The target is an HTH LytTR-type domain-containing protein from Paenibacillus.

Target sequence: MLQVSSAAPSRNVYEEFNPKLDAYYFKIGDYGLISFHGRNYTIKKRMSSADKAKLLSDSSFYRLTSNFYVNLDKITHIENQALYFKDKISGDKCIPVSRRTQEQIRRLLIKMNHIAI

Starting minibinder sequence: MTPSEFDDALERAADKAIRAIKAADPDLLERIEEIRIYMSKPVIDEGDVAVLVYDEDGDPRWGAVFDPNGELLREFDDPDDIEAFEREVRRLQ

A model of the two together, with the target as the first chain:
Amino acid sequence: MLQVSSAAPSRNVYEEFNPKLDAYYFKIGDYGLISFHGRNYTIKKRMSSADKAKLLSDSSFYRLTSNFYVNLDKITHIENQALYFKDKISGDKCIPVSRRTQEQIRRLLIKMNHIAI
Amino acid sequence: MTPSEFDDALERAADKAIRAIKAADPDLLERIEEIRIYMSKPVIDEGDVAVLVYDEDGDPRWGAVFDPNGELLREFDDPDDIEAFEREVRRLQ
């Protein structure tokens, strides 16, 4: 085998960041950097036009504004016009949304079976 | 700290880092591939923010720790120091 490590360590988001698995939401920022907000961190990454297009077209991400997207796979519940991203370790993060957006996202989550009841 | 205060603190620290790099090494600004920003004990005090900057080759180029008011507490420009700091943070996760 090549000189690569054959024994993968536990997953480290700073080394193997995957927006769909790791980000609660992201914001498109300056200098070609996209800010991915996770549990207790933010990673800003430069993204090629092709990678950005893949990211922005991914159905896991819902567009709140032209520059602000939330990860539907990471929403743990919706209450009082806010999206919640709960984590046992880091506590709650929430994003306020309009009543209309709240209902649109609820319908999407039901279709995707992301709320297992 | 509230979720919006948390996000604001991380973004303020990142903005200060980008401005510092822009002033000191504008060629690096165009080569930044990744900025890692975290607020994690016990490596840094509660409310402090660490910012680590990596270039397109994956090499650490700059790092800093800011207090909650955005004042610079530490600065790292030696890659070995940046890697040692990040390794300690990872060891505790």
């Amino acid at each position: 085998m090549l000189q690569v490590s054959s024994a993968a360590p536990s997953r480290n988001v700073y080394e193997e960041f995957n927006p769909k698995l790791d980000a609660y939401y992201f914001k498109i920022g300056d200098y070609g950097l996209i800010s991915f907000h996770g549990r207790n961190y933010t990673i800003k990454k430069r993204m090629s036009s092709a990678d950005k297009a893949k990211l922005l077209s991914d159905s896991s991400f819902y567009r709140l504004t032209s520059n602000f997207y939330v990860n539907l796979d990471k929403i743990t519940h919706i209450e009082n016009q806010a999206l919640y991203f709960k984590d046992k370790i880091s506590g709650d993060k929430c994003i306020p949304v309009s009543r209309r957006t709240q209902e649109q996202i609820r319908r999407l989550l039901i279709k995707m079976n992301h709320i297992a009841i | 700290m509230t979720p919006s205060e948390f996000d604001d603190a991380l973004e303020r620290a990142a903005d200060k880092a980008i401005r510092a790099i822009k002033a000191a090494d504008p060629d690096l600004l165009e080569r930044i591939e990744e900025i890692r920003i975290y607020m994690s004990k016990p490596v840094i005090d509660e409310g402090d923010v660490a910012v680590l900057v990596y270039d397109e080759d994956g090499d650490p180029r700059w790092g800093a720790v800011f207090d909650p008011n955005g004042e610079l507490l530490r600065e790292f420009d030696d890659p070995d120091d940046i890697e040692a700091f990040e390794r300690e943070v990872r060891r505790l996760q």

All structures and all effects on binding described here were computed by prediction, and none was measured.

The first design, p.Leu10Arg/p.Glu86Asp, was predicted to improve binding. In the binder's first helix, Leu10 had packed against target Tyr41. Arginine kept that contact and added packing and a hydrogen bond with Thr42, which may have outweighed its closeness to the like-charged target Lys93. In helix 4, Glu86 had grazed target Tyr14, whereas the shorter aspartate made no steady contact. This design became the template.

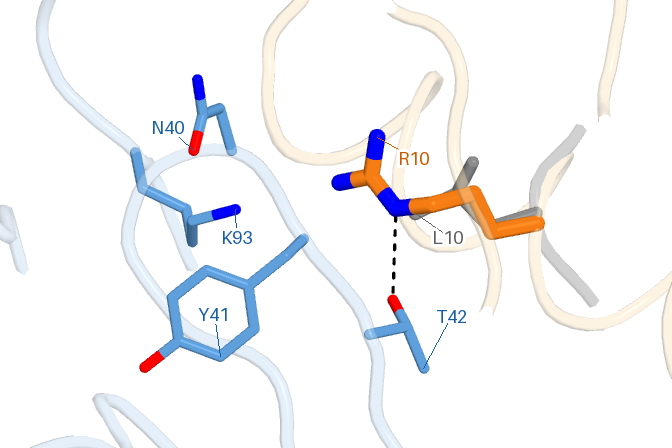
The p.Leu10Arg change near target Asn40, Tyr41, Thr42 and Lys93, with the old side chain gray, the new one orange and target residues blue. In every panel, a dashed line is a polar contact in that particular model; the text counts only contacts that most of the models share.

With p.Leu29Glu/p.Tyr38Ala, predicted binding was essentially unchanged. Glutamate in helix 2 gave up the leucine's packing on target Tyr31, and the binder shifted its position. Alanine at loop position 38 still touched target Tyr14, suggesting that the aromatic ring was dispensable. The template was kept.

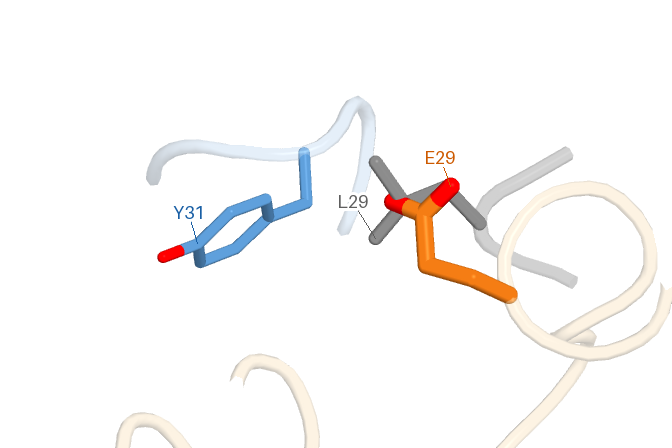
The p.Leu29Glu change beside target Tyr31.

The pair p.Ser4Asn/p.Tyr38Gly was predicted to improve binding. Asparagine in helix 1 preserved the serine's hydrogen bond to the backbone of target Cys94, while glycine only brushed target Tyr14 and Asn40. Elsewhere, binder Asp7 gained a hydrogen bond to target His37, but binder Arg10 lost hold of target Thr42. These exchanges did not clearly explain the gain. Both changes were carried into the template.

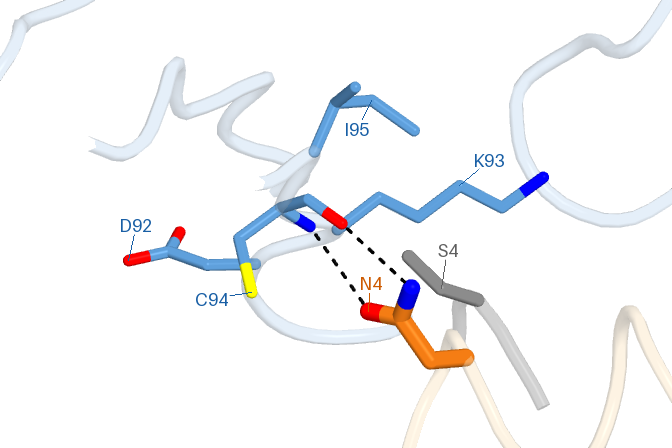
The p.Ser4Asn change with target Asp92, Lys93, Cys94 and Ile95.

Predicted binding held level with p.Ile37Ala/p.Met39Ile. Alanine in the binder's first strand lost the isoleucine's packing on target Thr42 and Lys44 but retained the backbone hydrogen bond with Thr42. Such pairing between strands uses main-chain atoms, which may be why a small side chain sufficed. Loop residue 39 grazed target Asn40 before and after.

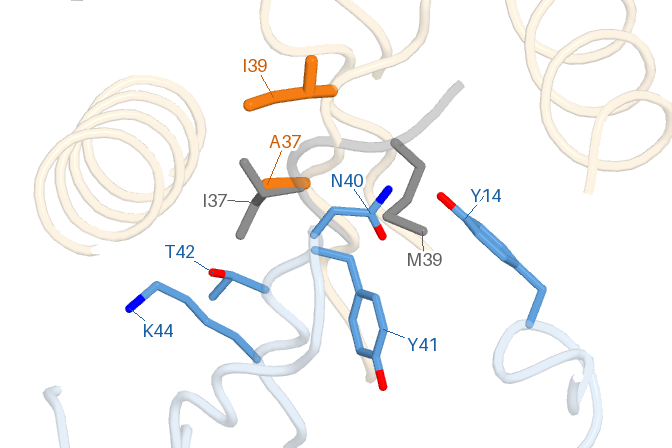
The p.Ile37Ala/p.Met39Ile changes with target Tyr14, Asn40, Tyr41, Thr42 and Lys44.

The design p.Glu34Met/p.Ile37Gln was predicted to impair binding severely. Methionine in strand 1 packed on target Ile43 and Lys45, as glutamate had, but could not form the salt bridge to Lys45. Gln37 stayed paired with target Thr42 and lost the Lys44 contact. Since alanine had shed that contact harmlessly, the missing charge or the newly polar residue 37 seemed a likelier cause.

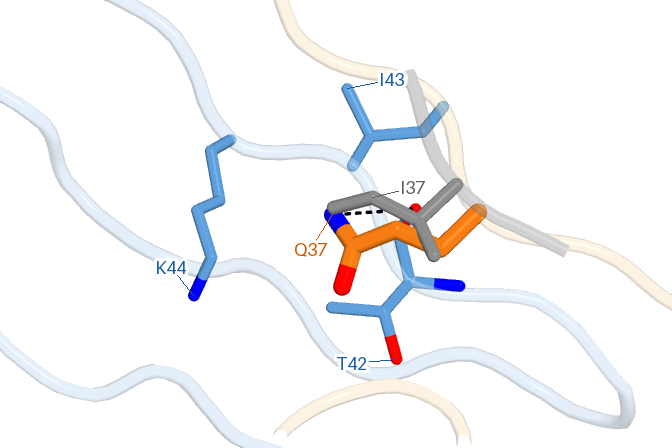
The p.Ile37Gln change facing target Thr42, Ile43 and Lys44.

A large impairment of binding was predicted for p.Glu33Asp/p.Ile35Glu, and the binder could not be placed reliably on the target. In the template, these strand residues formed backbone hydrogen bonds with target Arg46 and Lys44, respectively, and Ile35 also packed on Lys44. A charge in place of that hydrophobic side chain may have disrupted the pairing, although aspartate, which generally suits strands poorly, could have contributed.

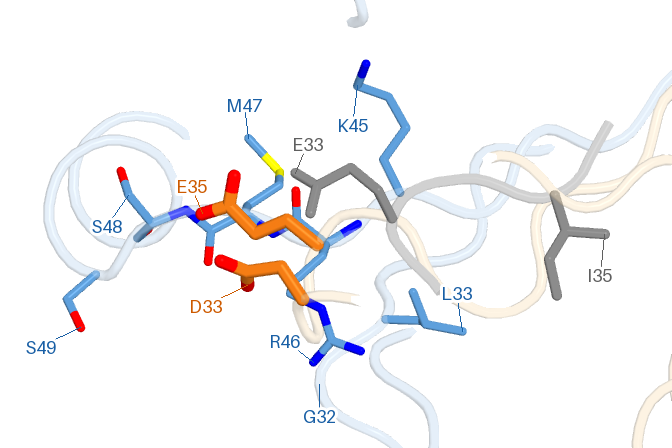
The p.Glu33Asp/p.Ile35Glu variant laid onto the template's pose, near target Leu33, Lys45 and Arg46.

Introducing p.Asp7Leu/p.Val89Leu was predicted to impair binding sharply. From helix 1, Asp7 had hydrogen-bonded to target Tyr25 and His37 and formed a salt bridge with Lys93. Leucine, with no polar group, retained only packing on His37. Position 89 in helix 4 lost just a glancing contact with target Tyr14, so the dismantled polar network was the more plausible explanation.

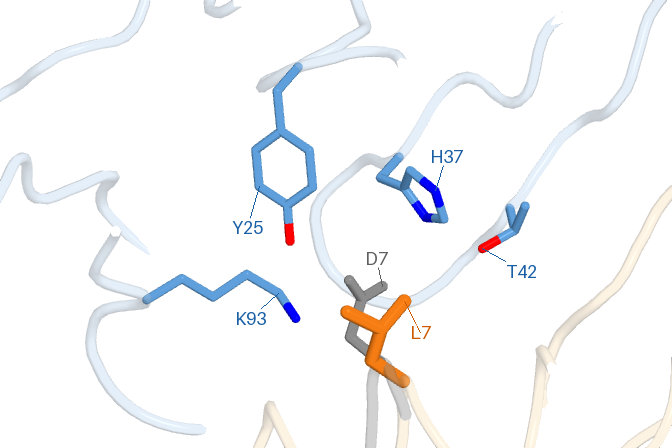
The p.Asp7Leu change among target Tyr25, His37, Thr42 and Lys93.

For p.Glu11Leu/p.Arg90Lys, the prediction was a major impairment of binding. Leucine in helix 1 still lay against target His37 but forfeited the glutamate's salt bridge with Lys44. In helix 4, lysine lost the arginine's hydrogen bond to the backbone of target Tyr14 and only skimmed Asn12 and Glu15. Either loss could have mattered.

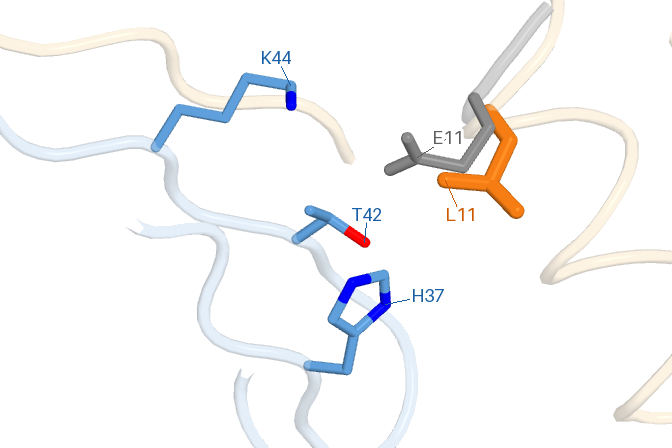
The p.Glu11Leu change with target His37, Thr42 and Lys44.

The changes p.Asn4Val/p.Met39Leu were predicted to impair binding. Valine could not reproduce the asparagine's hydrogen bond to target Cys94 and offered little packing in return, merely brushing Cys94 and Ile95. Leu39 lost an already marginal contact with target Asn40. The uncompensated loss at position 4 was probably the greater cost.

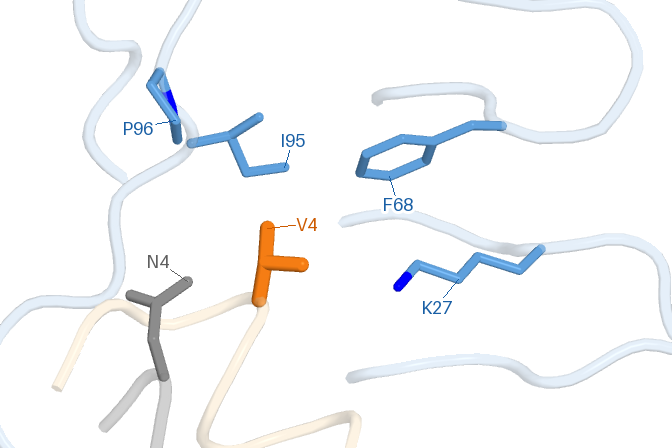
The p.Asn4Val change, with the old binder laid onto the new pose, near target Lys27, Phe68, Ile95 and Pro96.

No appreciable effect on binding was predicted for p.Asp7Gln/p.Glu33Asn. Glutamine lacked the aspartate's charge and its bond to target Tyr25, yet it hydrogen-bonded to His37 and Lys93. Set beside the leucine result, this suggested that position 7 needed hydrogen bonding more than charge. Asn33 maintained the backbone pairing with target Arg46.

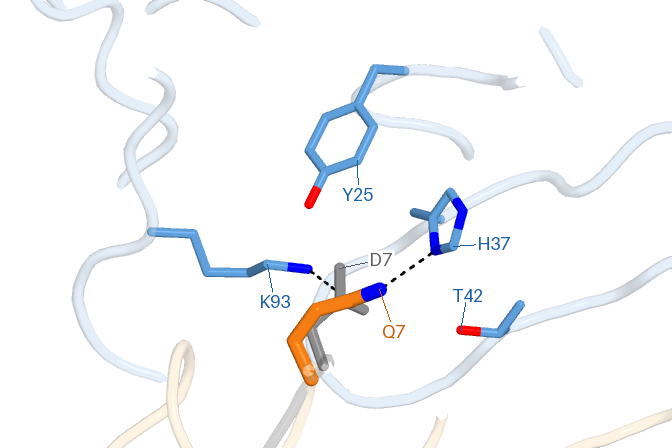
The p.Asp7Gln change among target Tyr25, His37, Thr42 and Lys93.

Binding was predicted to be impaired by p.Glu33Leu/p.Ile35Phe. Both residues kept their backbone bonds, and they added packing on target Arg46 and Leu33, respectively. However, binder Glu34 lost its salt bridge to target Lys45, and binder Arg36 its hydrogen bond to target Tyr14. The bulky ring may have unsettled its neighbors along the strand.

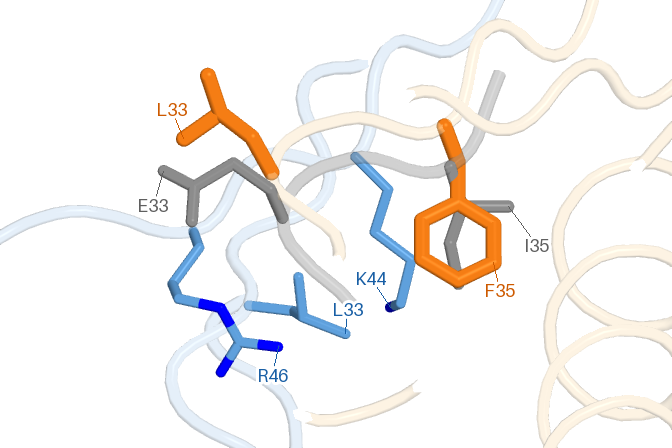
The p.Glu33Leu/p.Ile35Phe changes against target Leu33, Lys44 and Arg46.

The design p.Glu30Asp/p.Val43Leu left predicted binding about where it was. In helix 2, a faint contact with target Arg46 became a hydrogen bond through the backbone, without evident benefit. Binder residue 43, in helix 3, had no steady target contact in either form.

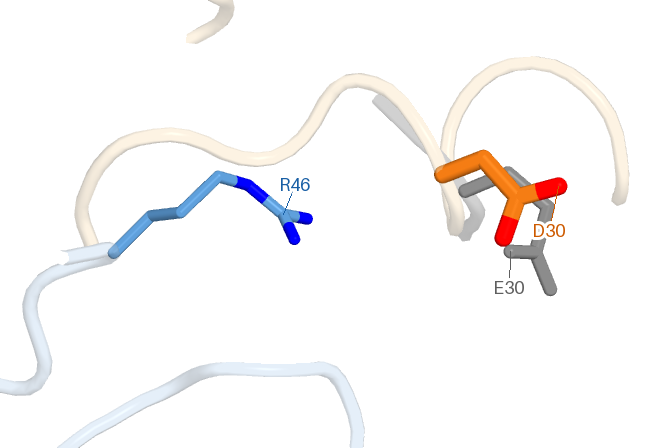
The p.Glu30Asp change beside target Arg46.

With p.Met39Glu/p.Arg90Gln, binding was predicted to stay much the same. Glu39 skimmed target Asn40 as methionine had, while Gln90 lost the arginine's hydrogen bond to target Tyr14. That bond thus appeared expendable, pointing to the Glu11 salt bridge as the more serious loss in p.Glu11Leu/p.Arg90Lys.

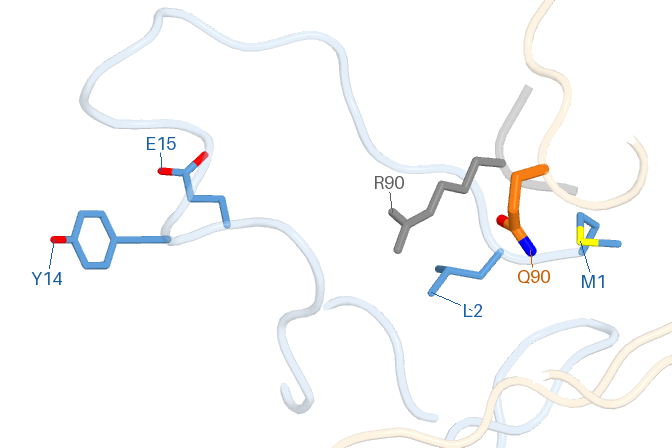
The p.Arg90Gln change near target Met1, Leu2, Tyr14 and Glu15.

Next, p.Arg10Val/p.Met39Val was predicted to impair binding. The template's Arg10 had hydrogen-bonded to the backbone of target Asn40 and packed on Asn40 and Tyr41, whereas the short valine reached only Thr42. Residue 39 remained peripheral. As with the original leucine, a purely hydrophobic residue 10 seemed to serve this site less well than a long hydrogen-bond donor.

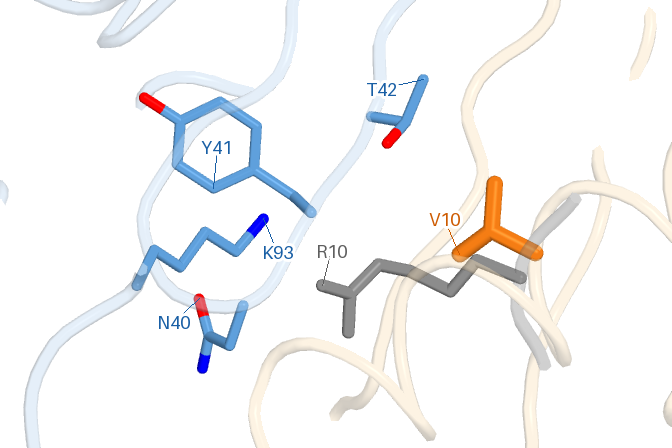
The p.Arg10Val change with target Asn40, Tyr41, Thr42 and Lys93.

The combination p.Leu29Asp/p.Glu34Ala was predicted to impair binding greatly. Asp29 lost contact with target Tyr31, Ala34 gave up both the packing on target Ile43 and Lys45 and the salt bridge, and the binder shifted. An acid at position 29 had been tolerated on an earlier template, while both designs replacing Glu34 fared badly, so suspicion fell on position 34.

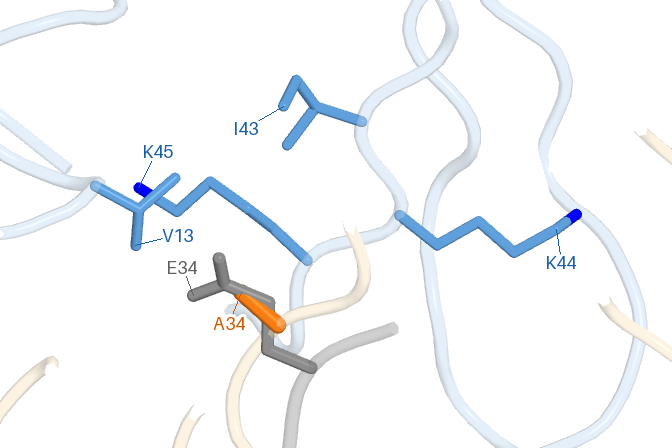
The p.Glu34Ala change opposite target Val13, Ile43, Lys44 and Lys45.

Predicted binding scarcely moved with p.Leu29Phe/p.Glu30Arg. Phenylalanine took over the leucine's packing on target Tyr31, and residue 30 only grazed target Arg46 whichever charge it bore. This part of helix 2 appeared permissive.

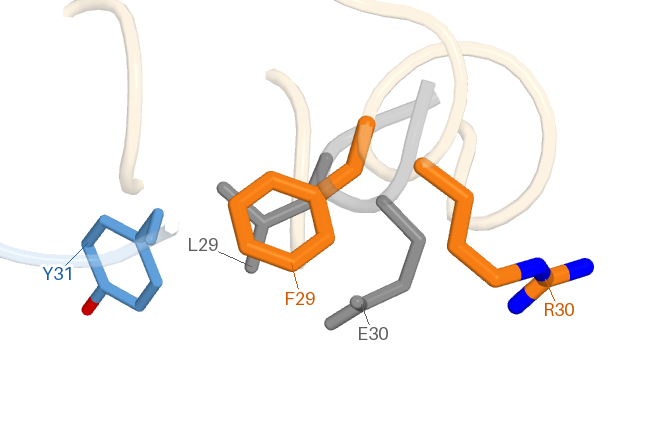
The p.Leu29Phe/p.Glu30Arg changes near target Tyr31.

The pair p.Arg36His/p.Val43Ile was predicted to be neutral for binding. Histidine in strand 1 lost the arginine's hydrogen bond to the backbone of target Tyr14, but still packed on that residue and added Ile43, perhaps in compensation. Binder residue 43 again made no lasting contact.

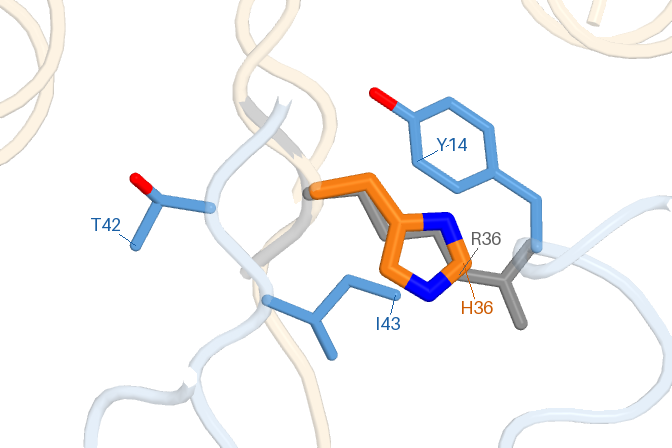
The p.Arg36His change with target Tyr14, Thr42 and Ile43.

For p.Asn4Met/p.Ile18Leu, little difference in binding was predicted. Methionine gave up the hydrogen bond to target Cys94 but, unlike valine, packed on Tyr25, Lys93 and Ile95, apparently an even trade. Leu18 in helix 1 kept the contact with target Tyr31 and added Leu33.

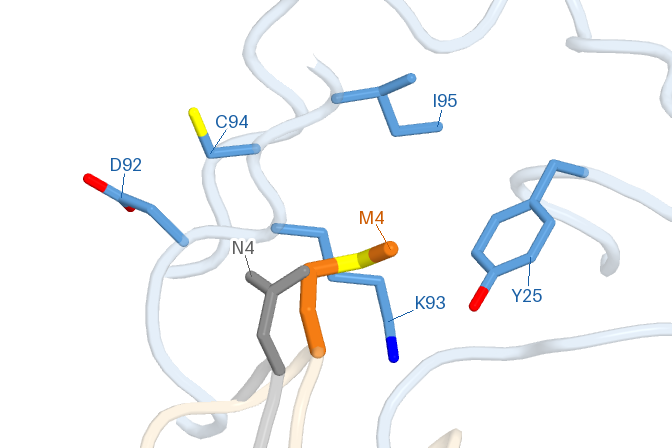
The p.Asn4Met change among target Tyr25, Asp92, Lys93, Cys94 and Ile95.

The design p.Ile32Phe/p.Arg36Trp was predicted to impair binding heavily. Loop residue 32 retained its packing on target Leu33 and its backbone bond to Arg46. Tryptophan left target Tyr14 for Tyr41 and Ile43, and the binder shifted, losing the bonds from its Asp7 to target His37 and its Arg10 to target Asn40. Because histidine had been accepted at position 36, excess bulk at one or both sites was a likelier cause than the loss of arginine itself.

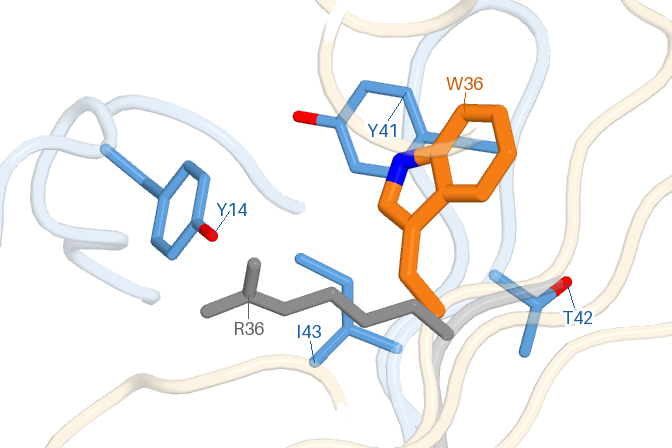
The p.Arg36Trp change with target Tyr14, Tyr41, Thr42 and Ile43.

The best design overall remained the template carrying p.Ser4Asn/p.Leu10Arg/p.Tyr38Gly/p.Glu86Asp. It was predicted to bind far better than the starting minibinder, with a confidently modelled interface.

Final sequence: MTPNEFDDARERAADKAIRAIKAADPDLLERIEEIRIGMSKPVIDEGDVAVLVYDEDGDPRWGAVFDPNGELLREFDDPDDIEAFDREVRRLQ

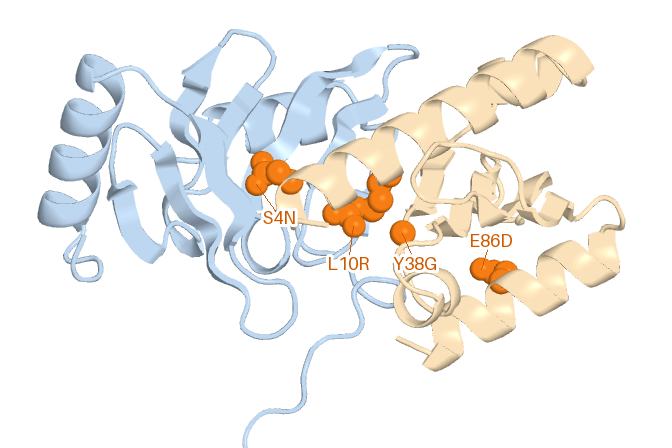
The final complex, with the target pale blue, the binder pale orange and side chains that differ from the start as orange spheres.

The predictions favored a binder whose strand paired, through the backbone of residues 33, 35 and 37, with target Arg46, Lys44 and Thr42, while helix 1 supplied polar side chains alongside. The preferred residues were glutamates at 11 and 34 for target Lys44 and Lys45, aspartate or glutamine at 7 for target His37 and Lys93, and arginine at 10 for target Asn40 and Tyr41. Position 35 was best left as isoleucine, position 36 accepted arginine or histidine against target Tyr14, and position 4 suited either a hydrogen bond to target Cys94 or a long side chain able to pack nearby. Binder positions 29, 30, 39 and 43 appeared tolerant, and position 38 needed no side chain.

Because every change was tested in a pair, these assignments remained inferences. On that basis, the predictions argued against hydrophobic replacements at binder positions 7, 10, 11 and 34, valine at 4, a charge at 35, and large aromatic rings at 32, 35 or 36.